Client: How does a nanobody grip a site where greasy side chains lie among charged and polar ones, spread over a helix and a loop near the chain's end? The target is a hotdog fold thioesterase from Burkholderiales.

Target sequence: MNTEDSNDLQRLAEGCMQLMRARDHTLTRFGITVDAIGPGTARLSMMFDETTANGLGMAHGGFIFLLADCAFAYACNSRNRYAVGQFCNIVYIKAGEKSGRYTATAEERSLTARSGVYDVTVRDEDLQLIAEFRGHSRIVEGTYFPE

Starting nanobody: EVQLQASGGGLVQAGGSLRLSCAASGRTSDIIAMAWFRQAPGKEREFVTAIFFVGLPTSYTDSVKGRFTISRDNAKNTVYLEMNSLKPEDTAVYYCATSTSVDPHHYRRESFYNYWGQGTQVTVSS

Predicted structure:
């Protein structure tokens, strides 16, 4: 892979992210930002506070899952083909404080013609590992940009 | 509002070269594509080529493949059309156009583009 091909893949990932984000009301509603995007990779973050706390006063596992799922979605949609989540799971490693900026980082582990596997870590402001997420994507009909 | 300024046209002999430029100003943050169209005397306006805002190249109309190259300035909302090995059949008014649509699959259609420049005349003599 030469430098020009790598730049084209990065530009494609950025283009796909821009088109997807333009219609993504979930990101807008919860203040989720796309901090970085690349071929098969994405880093997203969200500010947690009282409105995202659970009944124990900690970061709600549902919102941790949402952030991880968004990072997974952007990573698997970064290569021009539409992709949807087919199966995923999360392991909550430690309870998170209710407040602070949480970051989800998604990385592609494998990609076939029809499916992909992505690992997502969720970390708090202090970079403590809060959760591990694995998503399995299915590539479906359609593209973001004409081929 | 987006304003487009096309320039670089002129008279050239067959086999010659020209470079057209198109600068966009105004609210340019939502532009997803910039394109060149041309209209020869007595003909309908036709798609020549386009470039997506992220730098992804598109196709060229068949009659210009290998002779024309579209490119974009990294830091500016300016696109260029390098025209080489020009033929009398390339004589036309060349229009630049932009689109803010979120669905770039229709990039070859005039209706995809919502802002148009005034055009620049290219005349190729034999």

Consultant: It has to cover the greasy parts without stranding polar groups away from water. Structures and outcomes here are all computed, not measured, so any of them may be mistaken. Numbering runs sequentially along each chain, with no antibody scheme. Initially, the nanobody's V54, L56 and V102 lie along the target's helix, F52, H105 and Y107 meet its loop, and P104 touches both.

Client: Take the nanobody swaps G55R and L56F, in CDR2. G55 grazes the target's R11, and L56 rests against its L12.

Consultant: This variant ranks lower than the start and has no reliable placement on the target. An arginine near R11 might be repelled, or the ring might crowd L12, but the two effects can't be separated.

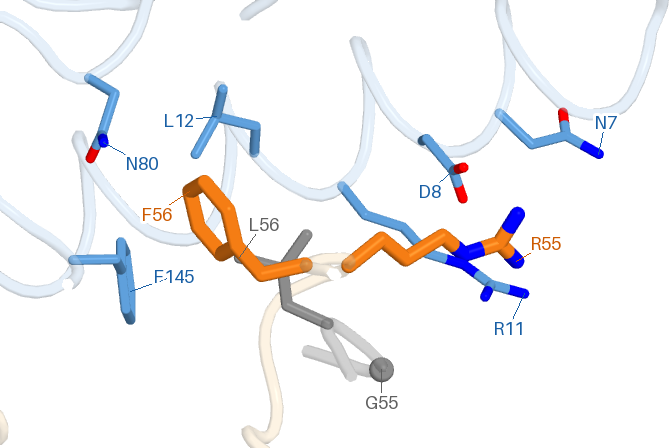
G55R and L56F, overlaid on the earlier pose near the target's R11 and L12, with old side chains gray, new ones orange and target residues blue. In every panel, a dashed line is a polar contact in that particular model; a bond that most other predictions lack is treated as absent in the text.

Client: What about F52Y with H105Q? F52 in CDR2 lies against the target's F145 and P146. H105 in CDR3 hydrogen-bonds to the target's T143, including its backbone, and touches Y144 and P146.

Consultant: The pair is predicted to bind worse, and its position is uncertain. Glutamine may not reproduce the histidine's bonding geometry, or the added hydroxyl may suit the greasy patch poorly.

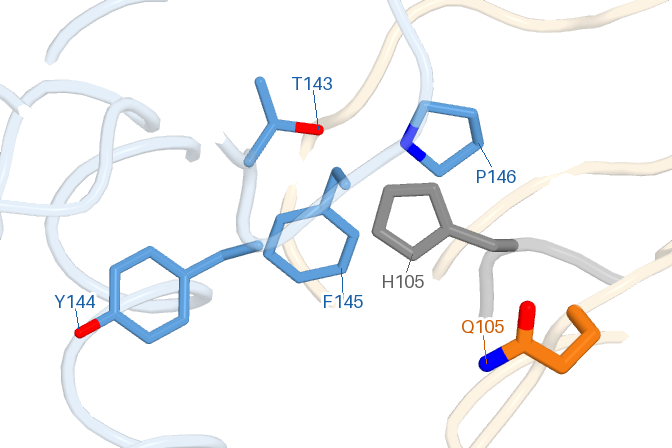
H105Q, overlaid on the earlier pose beside the target's T143 to P146.

Client: And L56Q with Y107F? L56 meets the target's L12, while Y107 in CDR3 leans on its P146.

Consultant: That also ranks lower, with no dependable pose. A polar amide is plausibly a poor partner for leucine, though losing the tyrosine hydroxyl could matter too.

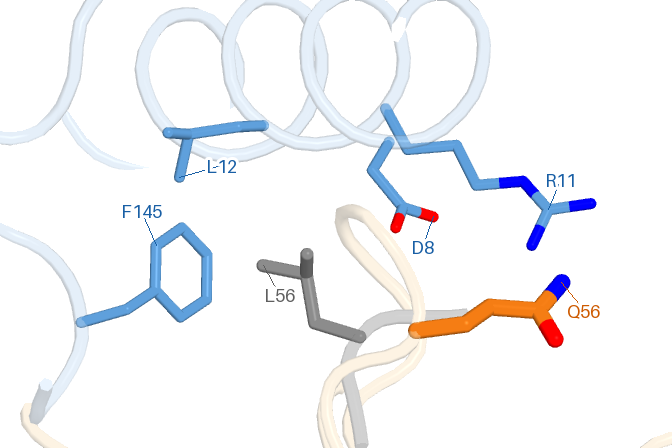
L56Q, overlaid on the earlier pose near the target's R11, L12 and F145.

Client: Suppose F52L alone replaces the ring that sits against the target's F145 and P146.

Consultant: The variant is predicted to bind more weakly, and no convincing complex emerges. Leucine is still greasy, so I infer that shape matters: a flat aromatic face stacks well against phenylalanine and proline rings.

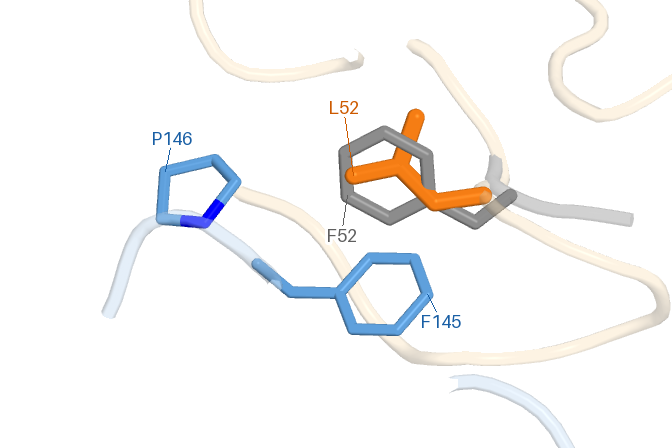
F52L beside the target's F145 and P146.

Client: How about P104Y in CDR3? The proline touches the target's L19, F145 and P146.

Consultant: It ranks lower and finds no clear seat. Tyrosine may be too bulky for this spot between helix and loop.

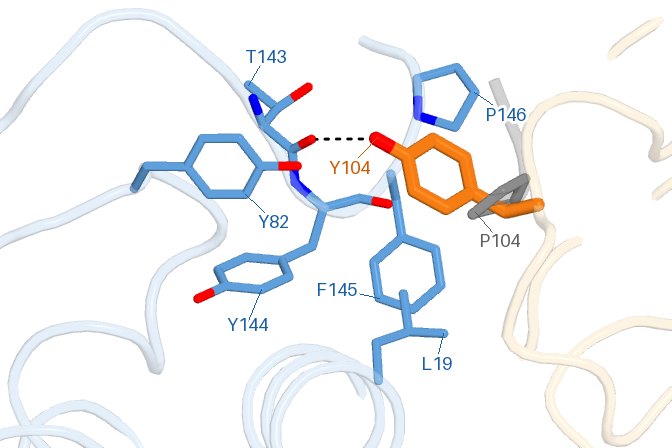
P104Y among the target's L19, Y82 and T143 to P146.

Client: What does F112Y do? That CDR3 phenylalanine has no lasting contact with the target.

Consultant: This variant is predicted to bind better and becomes the working design. Y112 doesn't engage the target either, but elsewhere I32 gains the target's Q18, L56 its M1 and V102 its L19. The hydroxyl might influence how CDR3 sits, though the contacts don't reveal a mechanism.

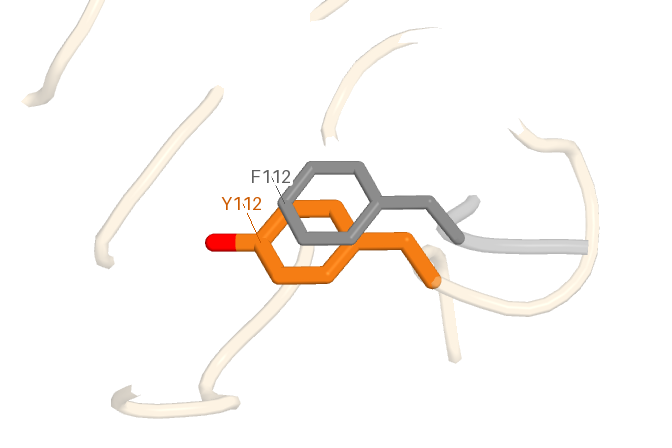
F112Y, with no target residue near enough to draw.

Client: On that background, consider V54A in CDR2. The valine rests on the target's E14 and G15.

Consultant: The ranking is essentially unchanged, so valine stays. Alanine only brushes the target's R11, E14 and G15, suggesting that the valine's extra carbons contribute little.

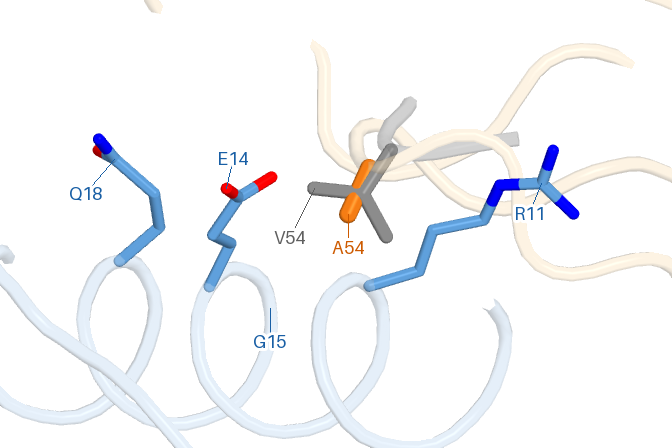
V54A facing the target's R11, E14, G15 and Q18.

Client: And P57S? This CDR2 proline makes no regular contact with the target.

Consultant: It ranks far lower than the working design, without a trustworthy pose. Lost contacts can't explain that. Proline restricts the backbone, so it may hold the neighboring binding residues in shape.

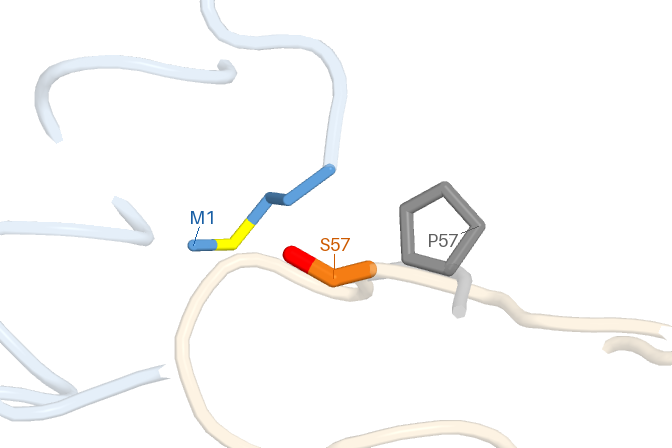
P57S, overlaid on the earlier pose with the target's M1.

Client: F53 in CDR2 also lacks a persistent partner on the target. What happens with F53N?

Consultant: It ranks about level and isn't kept. Asparagine skims the target's Q18, while V54 gains its F145 and P104 its P146. However, L56 loses the target's M1, R11 and L12, so gains and losses may cancel.

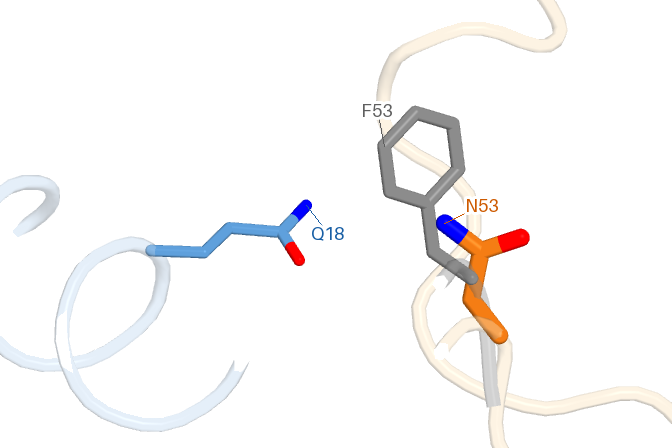
F53N near the target's Q18.

Client: What if F52S puts serine where the ring meets the target's F145 and P146?

Consultant: That is predicted to bind far worse, and its placement is unresolved. A small polar side chain would leave those rings uncovered. As with leucine, the missing aromatic face is the likely cause.

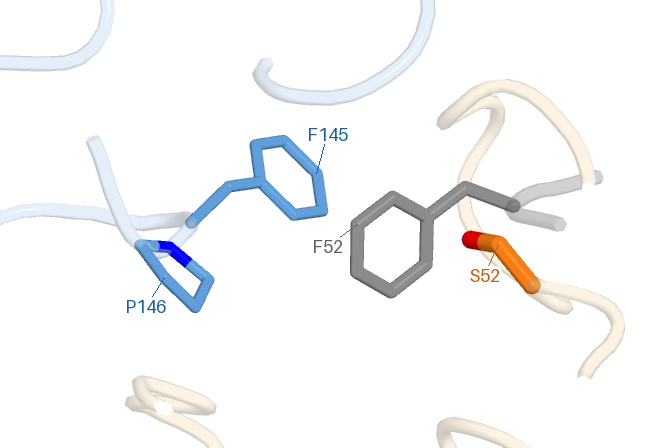
F52S beside the target's F145 and P146.

Client: How does V54D fare, replacing the valine against the target's E14 and G15?

Consultant: Its rank is much lower, and no credible pose appears. Since alanine is tolerated, losing the valine is unlikely to be the problem. More probably, the carboxylate is repelled by the target's E14 or is costly to strip of water.

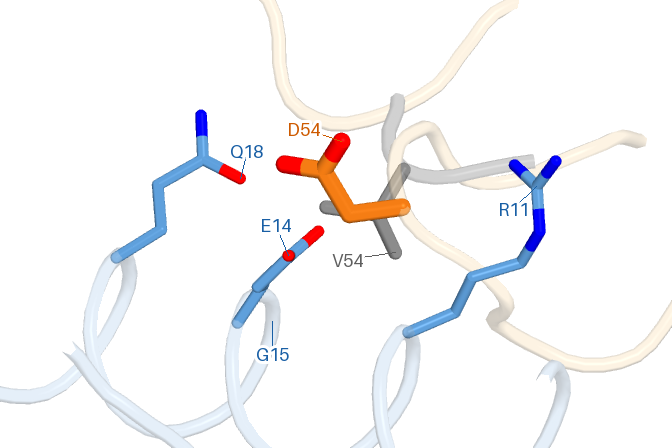
V54D, overlaid on the earlier pose near the target's R11, E14, G15 and Q18.

Client: Then there's I32L in CDR1. The isoleucine nestles against the target's Q18 and L19.

Consultant: The variant is predicted to bind much more weakly and has no settled position. These side chains are isomers, so branching may be what counts, either for fitting the helix or for supporting the nanobody's own loops.

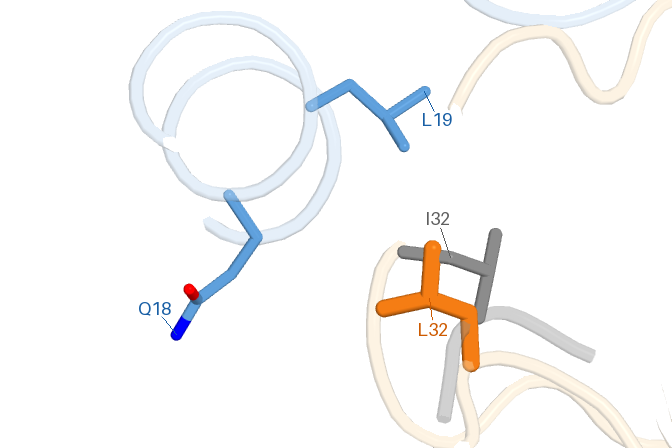
I32L next to the target's Q18 and L19.

Client: What of F53M and V54F together? F53 has no stable target contact, and V54 lies on the target's E14 and G15.

Consultant: The pair ranks higher and becomes the working design. M53 reaches the target's Q18 and F145. F54 covers its R11, E14, G15 and Q18, and forms a backbone hydrogen bond with R11. L56 also gains the target's F145, while I32 loses Q18. Glycine has no side chain, so G15 plausibly leaves room for a ring to lie against the helix. Still, neither swap can take the credit alone.

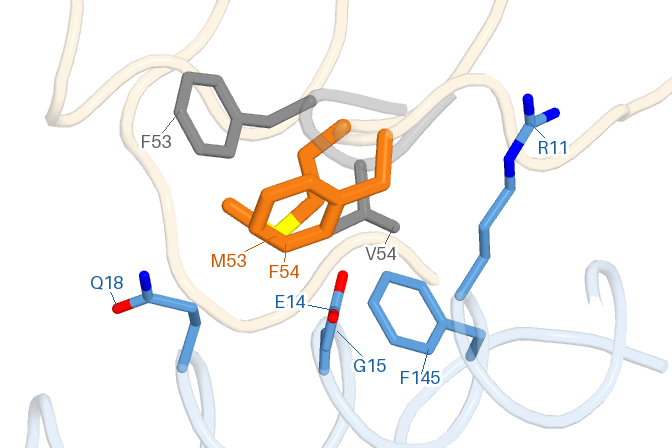
F53M and V54F with the target's R11, E14, G15, Q18 and F145.

Client: Now P104T. At this stage the proline touches the target's L19 and F145.

Consultant: This one is predicted to bind more tightly and is carried forward. T104 gives up L19 but keeps F145 and hydrogen-bonds to the backbone of the target's Y144. Threonine seems to offer a polar partner that proline can't, without the bulk of tyrosine.

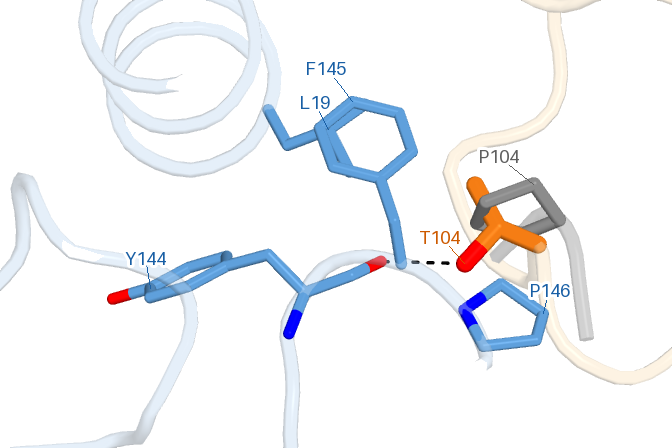
P104T near the target's L19, Y144, F145 and P146.

Client: And F54Y with T104G? F54 has its backbone bond to the target's R11 and covers E14, G15 and Q18. T104 bonds to the target's Y144 backbone and touches F145.

Consultant: Together they rank far lower, with no well-defined complex. Glycine removes the threonine side chain and may loosen CDR3, while the new hydroxyl might fit poorly against the helix. Either or both could be responsible.

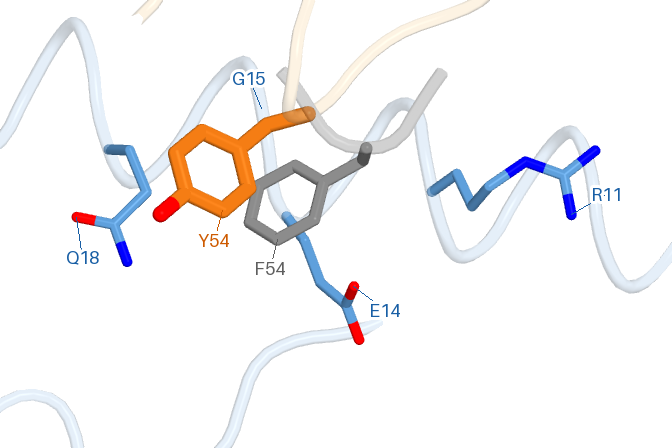
F54Y facing the target's R11, E14, G15 and Q18.

Client: What about V102T and S111D, both in CDR3? V102 touches the target's L19 and R23, whereas S111 has no consistent target contact.

Consultant: Predicted binding is about the same, so the working design stands. T102 keeps the target's L19 and hydrogen-bonds to R23, and D111 remains unengaged. The new bond may merely repay the cost of pulling polar groups from water.

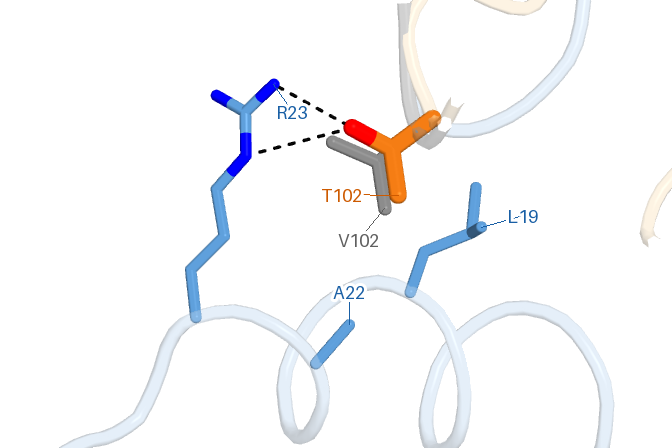
V102T beside the target's L19, A22 and R23.

Client: Which design comes out best overall?

Consultant: The one carrying F53M, V54F, P104T and F112Y. It ranks far higher than the start, although its modelled interface is only moderately certain.

Final nanobody: EVQLQASGGGLVQAGGSLRLSCAASGRTSDIIAMAWFRQAPGKEREFVTAIFMFGLPTSYTDSVKGRFTISRDNAKNTVYLEMNSLKPEDTAVYYCATSTSVDTHHYRRESYYNYWGQGTQVTVSS

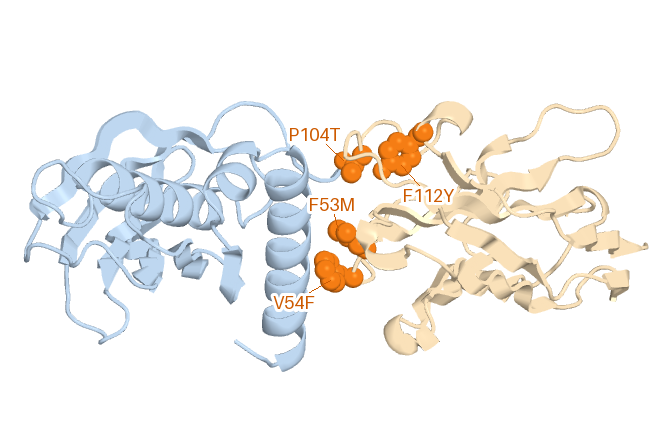
The whole final complex, with the target pale blue, the nanobody pale orange and side chains that differ from the start as orange spheres.

Client: So what does this target want from a binder?

Consultant: At the target's T143 to P146 loop, the predictions favor rings against rings, plus hydrogen bonds to the backbone. The nanobody's F52 covers F145 and P146, a compact T104 bonds to Y144, and H105 bonds to T143, with Y107 resting on P146.

Along the target's helix, they favor mostly nonpolar cover: F54 over G15 paired with M53 at Q18, L56 at R11 and L12, and the branched I32 at L19. Position 102 appears to accept valine or threonine, and the nanobody's D103 forms a salt bridge with the target's R23, though no swap tests it. Away from direct contact, they favor keeping P57 and Y112.

They disfavor leucine or serine at the nanobody's position 52, aspartate at 54, tyrosine at 104, leucine at 32 and serine at 57. Swaps at 55, 56, 105 and 107 rank lower only in pairs, so the case for keeping each of those residues is less certain.